Engineer: A tryptophan sits on one of the helices of this site, with a tyrosine, aliphatic side chains and several acidic residues for company. The target is a type II toxin-antitoxin system RelE/ParE family toxin from Chitinophagaceae, and the binder is an antibody Fv.

Target: MASKPKEIIVSPLAAKDLDELYHYLQSEFEQIAVEKFNKKWISFLAVIATHPRLFPILNKQKNLRKYAIHPKTLIVYKPSVRAIEIVTVFNNRQNPKNLKLLISRKK

Starting Fv: VH: EVKLDETGGGLVQPGRPMKLSCVASGFTFSDYWMNWVRQSPEKGLEWVAQIRSKKNNYETYYSDSVKGRFTISRDDSKSSVYLQMNNLRAEDMGIYYCTSRKNGFDYWGQGTLVTVSA VL: DVVMTQTPLSLPVSLGDQASISCRSSQSSVKLPLSGFLHWYLQKPGQSPKLLIYKTSKRASGVPDRFSGSGSGTDFTLKISRVEAEDLGVYFCSQTLIHPRTFGGGTKLEIK

The two are predicted to dock like this:
Amino acid sequence: MASKPKEIIVSPLAAKDLDELYHYLQSEFEQIAVEKFNKKWISFLAVIATHPRLFPILNKQKNLRKYAIHPKTLIVYKPSVRAIEIVTVFNNRQNPKNLKLLISRKK
Amino acid sequence: EVKLDETGGGLVQPGRPMKLSCVASGFTFSDYWMNWVRQSPEKGLEWVAQIRSKKNNYETYYSDSVKGRFTISRDDSKSSVYLQMNNLRAEDMGIYYCTSRKNGFDYWGQGTLVTVSA
Amino acid sequence: DVVMTQTPLSLPVSLGDQASISCRSSQSSVKLPLSGFLHWYLQKPGQSPKLLIYKTSKRASGVPDRFSGSGSGTDFTLKISRVEAEDLGVYFCSQTLIHPRTFGGGTKLEIK
Repeated sequence: MASKPKEIIVSPLAAKDLDELYHYLQSEFEQIAVEKFNKKWISFLAVIATHPRLFPILNKQKNLRKYAIHPKTLIVYKPSVRAIEIVTVFNNRQNPKNLKLLISRKK
Repeated sequence: EVKLDETGGGLVQPGRPMKLSCVASGFTFSDYWMNWVRQSPEKGLEWVAQIRSKKNNYETYYSDSVKGRFTISRDDSKSSVYLQMNNLRAEDMGIYYCTSRKNGFDYWGQGTLVTVSA
Repeated sequence: DVVMTQTPLSLPVSLGDQASISCRSSQSSVKLPLSGFLHWYLQKPGQSPKLLIYKTSKRASGVPDRFSGSGSGTDFTLKISRVEAEDLGVYFCSQTLIHPRTFGGGTKLEIK
């Protein structure tokens, strides 16, 4: 595995999802939950940057893959030749429409 | 209502030790993480050390600039946090604040001045 | 550690002027949302820092509405619409997203 890491791009939708998730973590669980999520997030990005196809396929036609970073939190990403796009961060508590969008819409 | 009161600062020669103390009141001290933050004209505000609660096994963390020289500790029965500073250097000079953070707000003490001069 | 860069370092004003202070973060490489964790403090002479604005734009209790904060990504701004004498002092931005918390270098708001 000598290839250089791919660039990570966070979509506007994923950025909004992360902001909502962090607000929730801070209001409910304080700083330790934020710190725990930060570690998992950084580790996840490092892994997919070098192994973009490691995690299960969510949608083969749209080239979407999924990773459960936490039992209630699903990251959907799209590897490409040049980069990896974080498409959405689906939280069962707040984001049912994001899953519907992934199933029903193009790009 | 919440009060943090730092003591123990003063003049110290390079290489010498000093111990700072901070006494807290107005909140359940044993549940909170406590920090030292220092302020100098050259570097501004700079986090120094943290000690977590008993629930978090009293874990300690240090900035790289002080690691190996400074030791943070606490005594929950006295609602107090301490900073033992060994081998002080000129770059350690500044006002030292003890701080705690809750729900988007933090409390700072008045600070205690540490002057390092030959 | 996340580096916070403030500009300007000194901001001379006349009373009644509008003032604007910028804060920029180094944390973009980790792709995390900073706006919920970006705060502003005012330190008046002889006092400890006091919270002024939290989560980019929310005023702390008792802070007048002439203070406003904005920004996203890595770039954040504090504005004072009409500077009053009680506003003079040093302003700091701070981030609390990634431990350890870090602070900007400060901006001294002073009379011309």

Analyst: Every structure and binding effect here is inferred by computation, not observed. Numbering is sequential along each chain. Antibody residues are marked heavy or light, and all others are the target's. Each mutant is compared with the template, the best design so far.

Engineer: Rate light L32W: does it help, hurt or make no difference?

Analyst: It is predicted to hurt badly. In CDR-L1, light Leu32 packs against target Tyr22 and Trp41. The tryptophan has no reliable placement, so crowding between those rings is only a possible explanation.

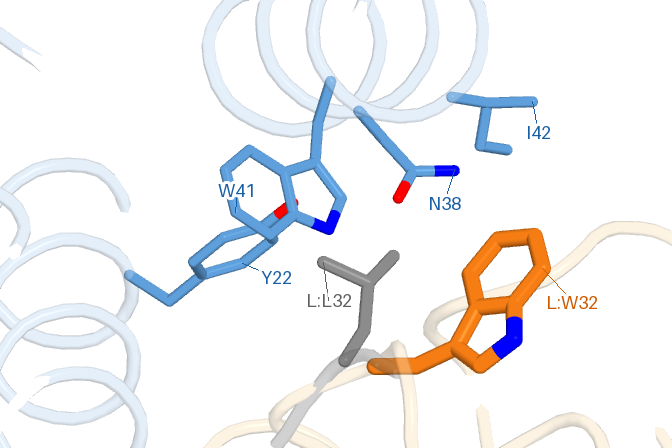
Light L32W near target Tyr22, Asn38, Trp41 and Ile42, with the old side chain gray, the new one orange and target residues blue. These views use one predicted model apiece and draw its polar contacts as dashes; a bond that most other predictions lack is treated as absent in the text.

Engineer: What's the binding outcome of heavy R101M?

Analyst: No meaningful shift is predicted. In CDR-H3, heavy Arg101 only grazes Gln26 and Gln31, and methionine makes no lasting contact, so little seems to be at stake. Light Arg101 gains a salt bridge to Glu35, but the template stays.

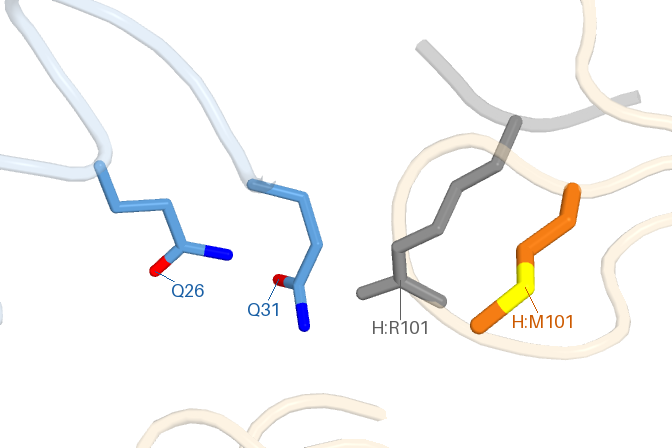
Heavy R101M near target Gln26 and Gln31.

Engineer: Would light F37L count as affinity maturation?

Analyst: No, it erodes predicted affinity. Light Phe37 in CDR-L1 lies against Tyr22, Gln26 and Val34. Leucine keeps the first two but loses Val34, suggesting that this patch needs the ring's reach.

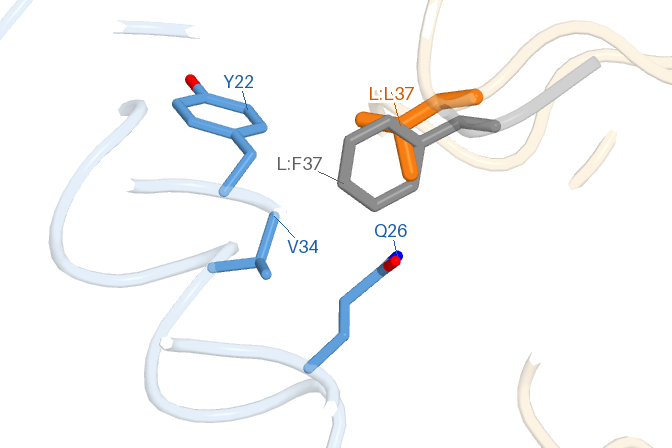
Light F37L with target Tyr22, Gln26 and Val34.

Engineer: Would heavy R52Y with heavy R101Q disrupt binding?

Analyst: No, the pair enhances predicted binding and becomes the template. In CDR-H2, heavy Tyr52 trades a salt bridge with Glu35 for packing on Ile32, a good nonpolar partner for a ring. Heavy Gln101 holds no steady contact. Light Leu32 now meets Asn38, light Phe37 meets Gln31, and light Thr96 gains a backbone hydrogen bond with Gln31. Neither edit can be credited alone.

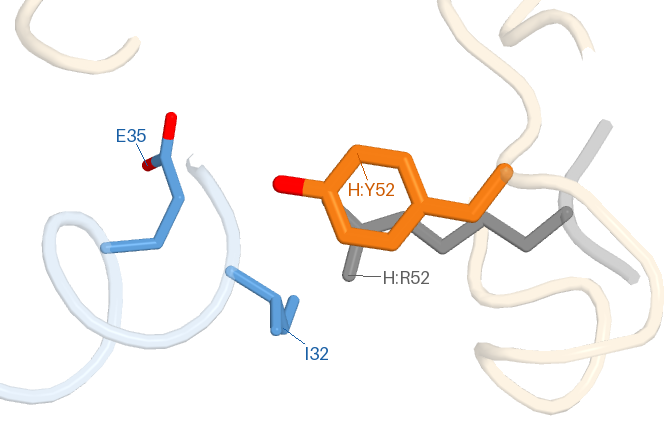
Heavy R52Y with target Ile32 and Glu35.

Engineer: Does light P33Y retain, exceed or fall short of the template's binding?

Analyst: It falls short in the prediction. Light Pro33 nestles against Leu18, Asp19 and Tyr22. Tyrosine adds a hydrogen bond to Asp19 but gives up Leu18, while light Val30 and light Leu32 lose their hold on Trp41. The ring may be displacing the loop.

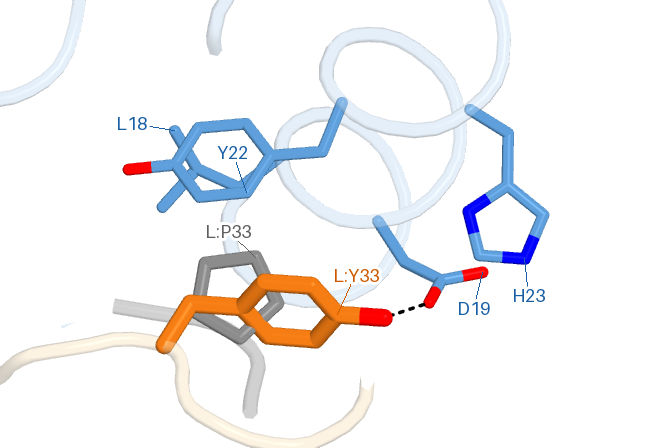
Light P33Y with target Leu18, Asp19, Tyr22 and His23.

Engineer: How would heavy N56K with light T96Y change engagement?

Analyst: They weaken the modelled engagement. Heavy Lys56 packs on Ile32 as the asparagine does, and light Tyr96 in CDR-L3 keeps the backbone hydrogen bond with Gln31. Light Pro33 loses Asp19, but the contacts hardly explain the decline.

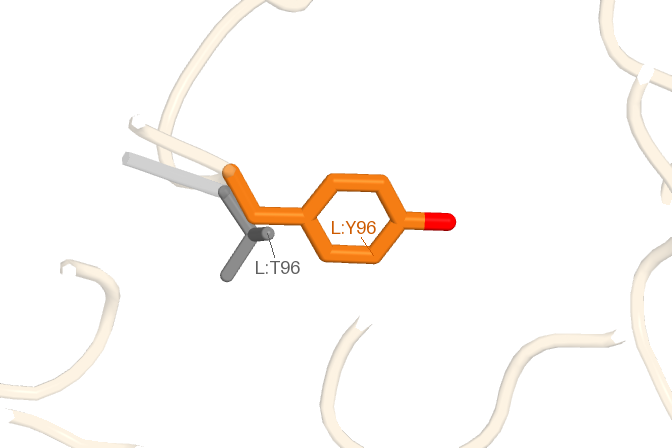
Light T96Y, with no target residue near enough to draw.

Engineer: How do you rate light V30K with light P33L?

Analyst: They are expected to hurt severely. Light Val30 packs on Ile42 and forms a backbone hydrogen bond with Trp41, whereas lysine finds no stable partner on that nonpolar surface. Light Leu33 keeps Leu18 and Tyr22 but loses Asp19. Light Lys31 takes over the bond to Trp41, and light Leu32 comes away from Trp41 and Asn38. Either edit could be responsible.

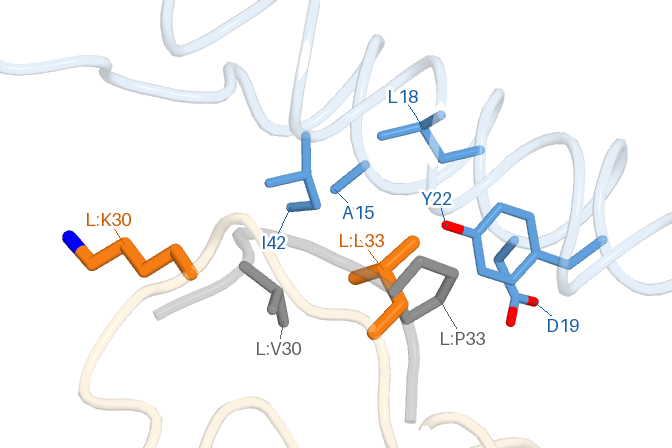
Light P33L and light V30K near target Ala15, Leu18, Asp19, Tyr22 and Ile42.

Engineer: What comes of heavy W33Y with light L32N?

Analyst: A reduction in predicted binding. Heavy Trp33 in CDR-H1 covers Gln31 and Ile32; tyrosine keeps Ile32 and exchanges Gln31 for a hydrogen bond to Glu30. Light Asn32 merely brushes Asn38, abandoning the leucine's packing on Tyr22 and Trp41, and neighboring contacts go too. Lost nonpolar contact is a plausible cost, though the edits aren't separated.

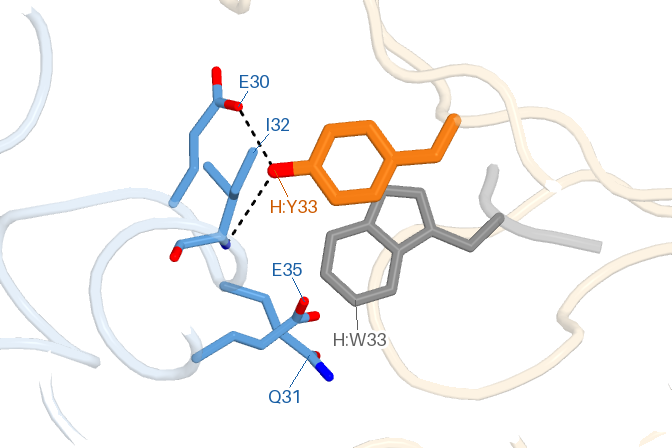
Heavy W33Y with target Glu30, Gln31, Ile32 and Glu35.

Engineer: Would heavy Y52K with light T96H mature affinity?

Analyst: No, computed affinity drops. Heavy Lys52 keeps Ile32 and restores a salt bridge to Glu35. However, light His96 loses the backbone hydrogen bond with Gln31, light Phe37 leaves Gln31, and light Leu97 leaves Tyr22. The new charge pair apparently doesn't cover those losses.

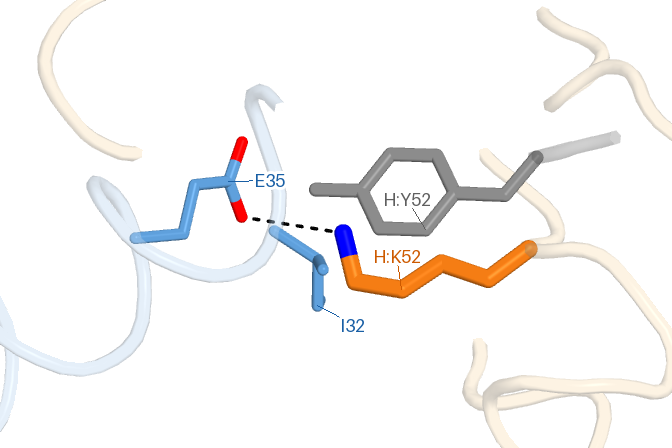
Heavy Y52K with target Ile32 and Glu35.

Engineer: Would light G36N with light R101Y disturb binding?

Analyst: Yes, predicted binding suffers. Light Asn36 packs on Gln26, which the glycine only skims. In CDR-L3, light Tyr101 cannot replace the arginine's salt bridge to Glu35, and both light Phe37 and light Thr96 lose Gln31. The missing charge may matter, as may the loss of glycine's flexibility.

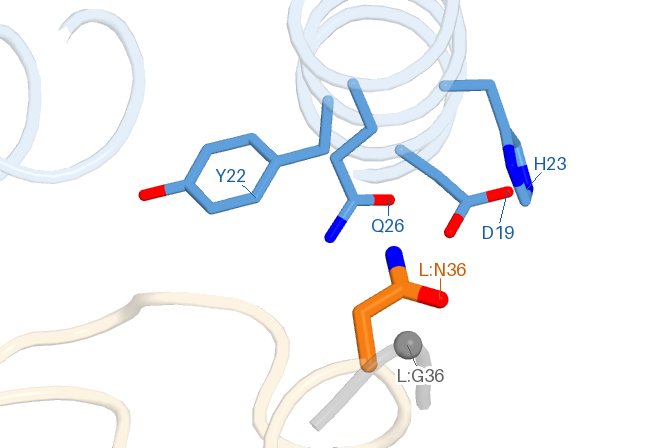
Light G36N near target Asp19, Tyr22, His23 and Gln26.

Engineer: How does light K31Y compare with the template?

Analyst: It exceeds its predicted binding and replaces it. Light Lys31 rests on Val10 and Leu45. Tyrosine spreads across Val10, Ala15, Leu18 and Asp19, hydrogen bonds to Asp19, and takes over the backbone bond with Trp41 from light Val30, which picks up Leu45. A ring with a polar tip seems well suited to a nonpolar patch edged by an acid.

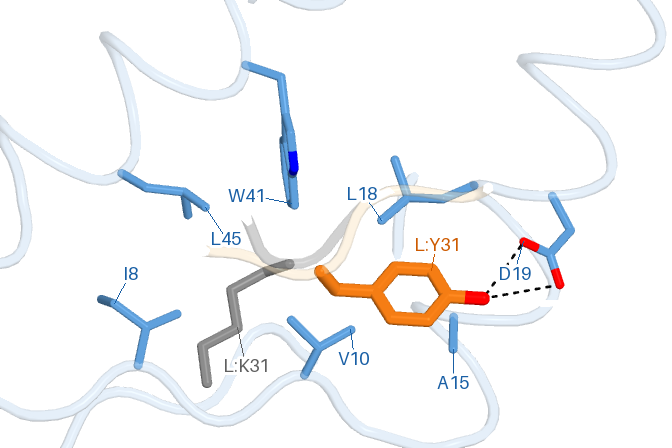
Light K31Y with target Ile8, Val10, Ala15, Leu18, Asp19, Trp41 and Leu45.

Engineer: What would light Y31A with light P33L do to engagement?

Analyst: They weaken it sharply in the model. Light Ala31 keeps none of the tyrosine's contacts, presumably being too short. Light Leu33 again holds Leu18 and Tyr22 without Asp19, so both positions let go of that aspartate. The blame can't be divided.

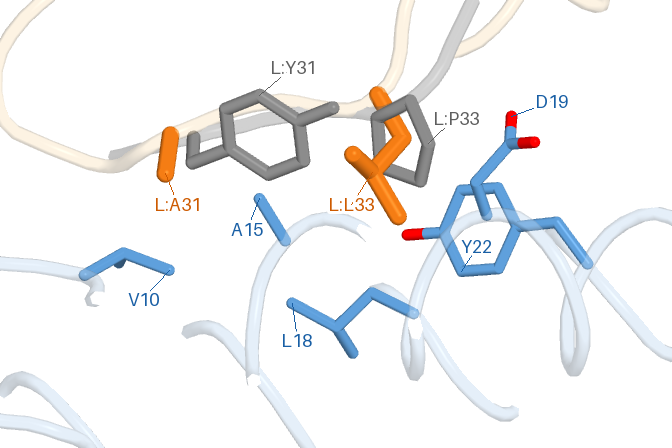
Light P33L and light Y31A near target Val10, Ala15, Leu18, Asp19 and Tyr22.

Engineer: Is light P33R helpful, harmful or neutral?

Analyst: Neutral, by prediction, so the template stays. Arginine keeps Leu18 and Tyr22, adds Ala15 and forms a salt bridge with Asp19. Light Val30 shifts from Leu45 to Ile8 and Val10, but light Tyr31 loses Val10 and Ala15. The gains and losses appear to cancel.

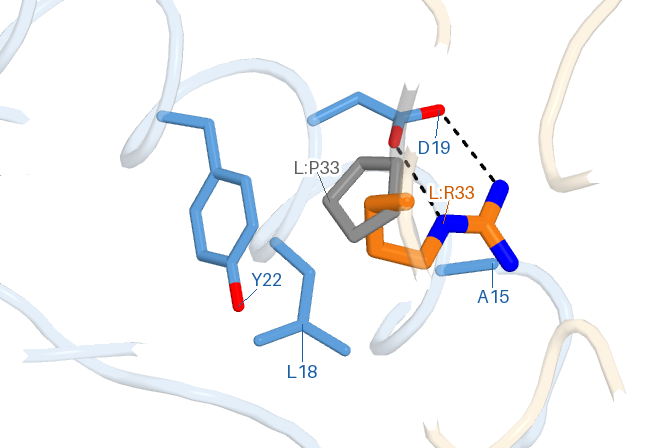
Light P33R with target Ala15, Leu18, Asp19 and Tyr22.

Engineer: And the outcome of heavy Q101Y together with light P33R?

Analyst: A predicted improvement, and both edits enter the template. Light Arg33 makes the same contacts as in the previous mutant. Heavy Tyr101 packs on Gln31 and hydrogen bonds to it, where glutamine scarcely reaches. Since light P33R alone is neutral, the tyrosine is the likely source of the gain, at least alongside that arginine.

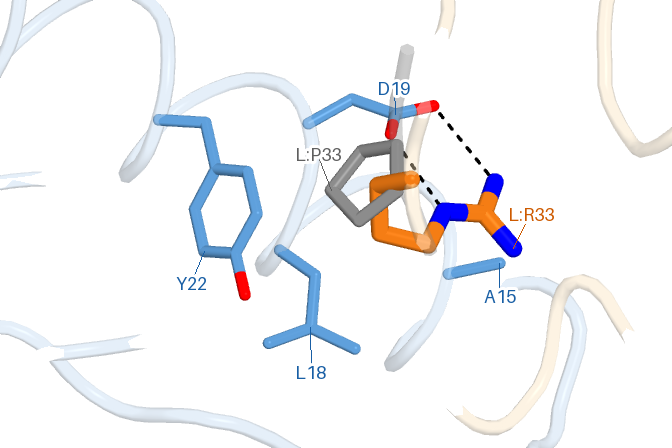
Light P33R in the double mutant, with target Ala15, Leu18, Asp19 and Tyr22.

Engineer: Would light Y31D be an affinity-maturing edit?

Analyst: No, it lowers expected affinity. In this template light Tyr31 packs on Leu45. Aspartate makes only glancing contact with Asn38, Trp41, Ile42 and Leu45, and a short, charged side chain probably suits those mostly nonpolar surroundings poorly.

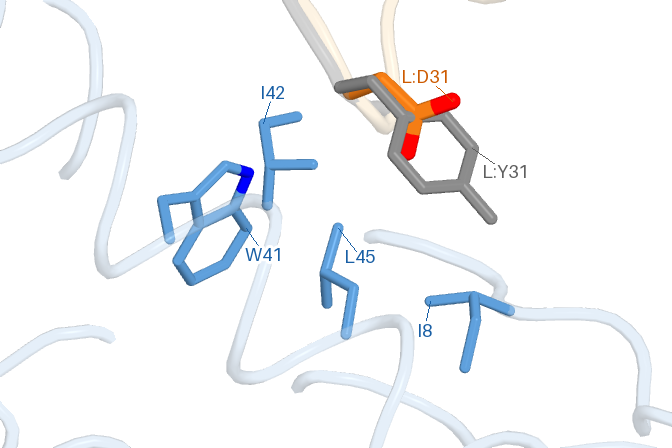
Light Y31D near target Ile8, Trp41, Ile42 and Leu45.

Engineer: Would light L32Y with light L97K disrupt binding?

Analyst: Yes, the predicted disruption is large. Light Leu32 by now just skims Asn38 and Ile42, and tyrosine just skims Ala15. Light Lys97 swaps the leucine's packing on Asn38 for a backbone hydrogen bond and packs on Tyr22. Meanwhile light Arg33 loses Leu18 and Tyr22, and light Val30 loses Ile8. A ring at light 32 may unseat the loop, which would fit light L32W, but the lysine could contribute.

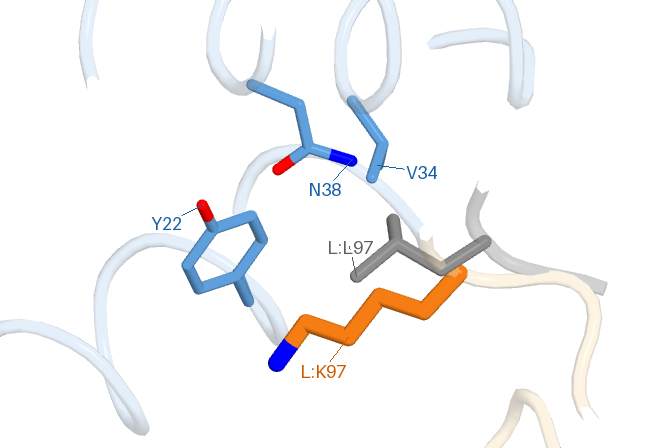
Light L97K with target Tyr22, Val34 and Asn38.

Engineer: Does light R33L retain, exceed or fall short of the template's binding?

Analyst: It falls far short in the prediction. Leucine packs on Leu18, Asp19 and Tyr22 but loses Ala15 and the salt bridge. Proline makes those same contacts and matches arginine on an earlier template, so they don't fully explain the drop. Perhaps proline compensates by shaping the loop, which leucine cannot do.

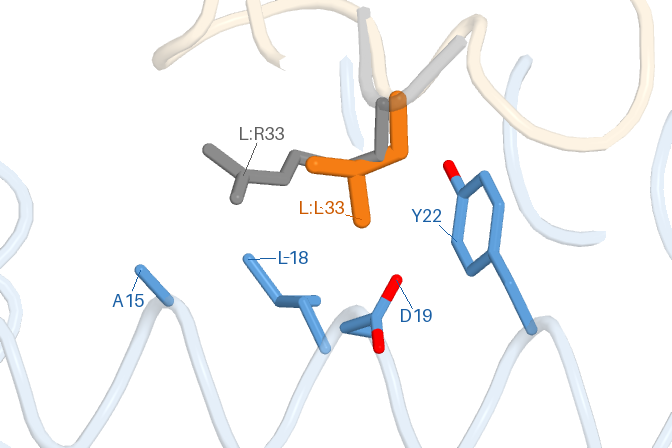
Light R33L with target Ala15, Leu18, Asp19 and Tyr22.

Engineer: Which design is best overall?

Analyst: The one with heavy R52Y, heavy R101Y, light K31Y and light P33R. It is predicted to bind far better than the start, with a confidently modelled interface.

Final Fv: VH: EVKLDETGGGLVQPGRPMKLSCVASGFTFSDYWMNWVRQSPEKGLEWVAQIYSKKNNYETYYSDSVKGRFTISRDDSKSSVYLQMNNLRAEDMGIYYCTSYKNGFDYWGQGTLVTVSA VL: DVVMTQTPLSLPVSLGDQASISCRSSQSSVYLRLSGFLHWYLQKPGQSPKLLIYKTSKRASGVPDRFSGSGSGTDFTLKISRVEAEDLGVYFCSQTLIHPRTFGGGTKLEIK

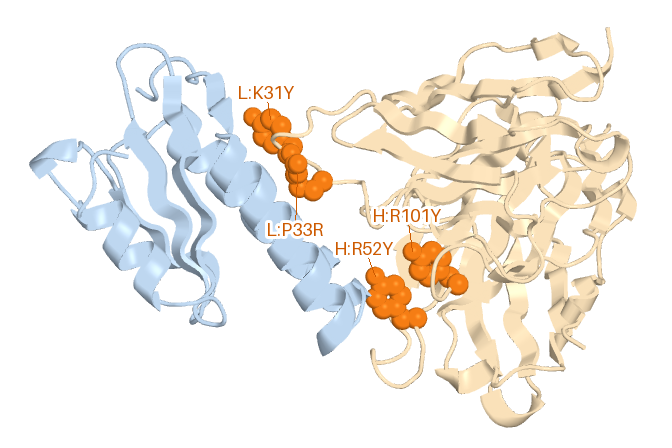
The final complex, with the target pale blue, the binder pale orange and side chains that differ from the start as orange spheres.

Engineer: What does this target want from a binder?

Analyst: The predictions favor aromatic cover around Gln31 and Ile32, from heavy Trp33, heavy Tyr52, heavy Tyr101 and light Phe37, which also reaches Val34. In the final model heavy Tyr52 hydrogen bonds to Glu35, and light Thr96 keeps its backbone bond with Gln31. Positive charges meet the acids: heavy Lys55 at Glu30, light Arg101 at Glu35 and light Arg33 at Asp19, though proline does about as well at light 33.

At the nonpolar end, they favor light Val30 against Ile8 and Val10 with its backbone bond to Trp41, light Tyr31 on Leu45, and keeping leucine at light 32. They disfavor tryptophan at light 32, aspartate at light 31, tyrosine at light 33, and leucine at light 33 or 37. Tyrosine or asparagine at light 32, lysine at light 30 and alanine at light 31 are also suspect, but appear only in paired edits.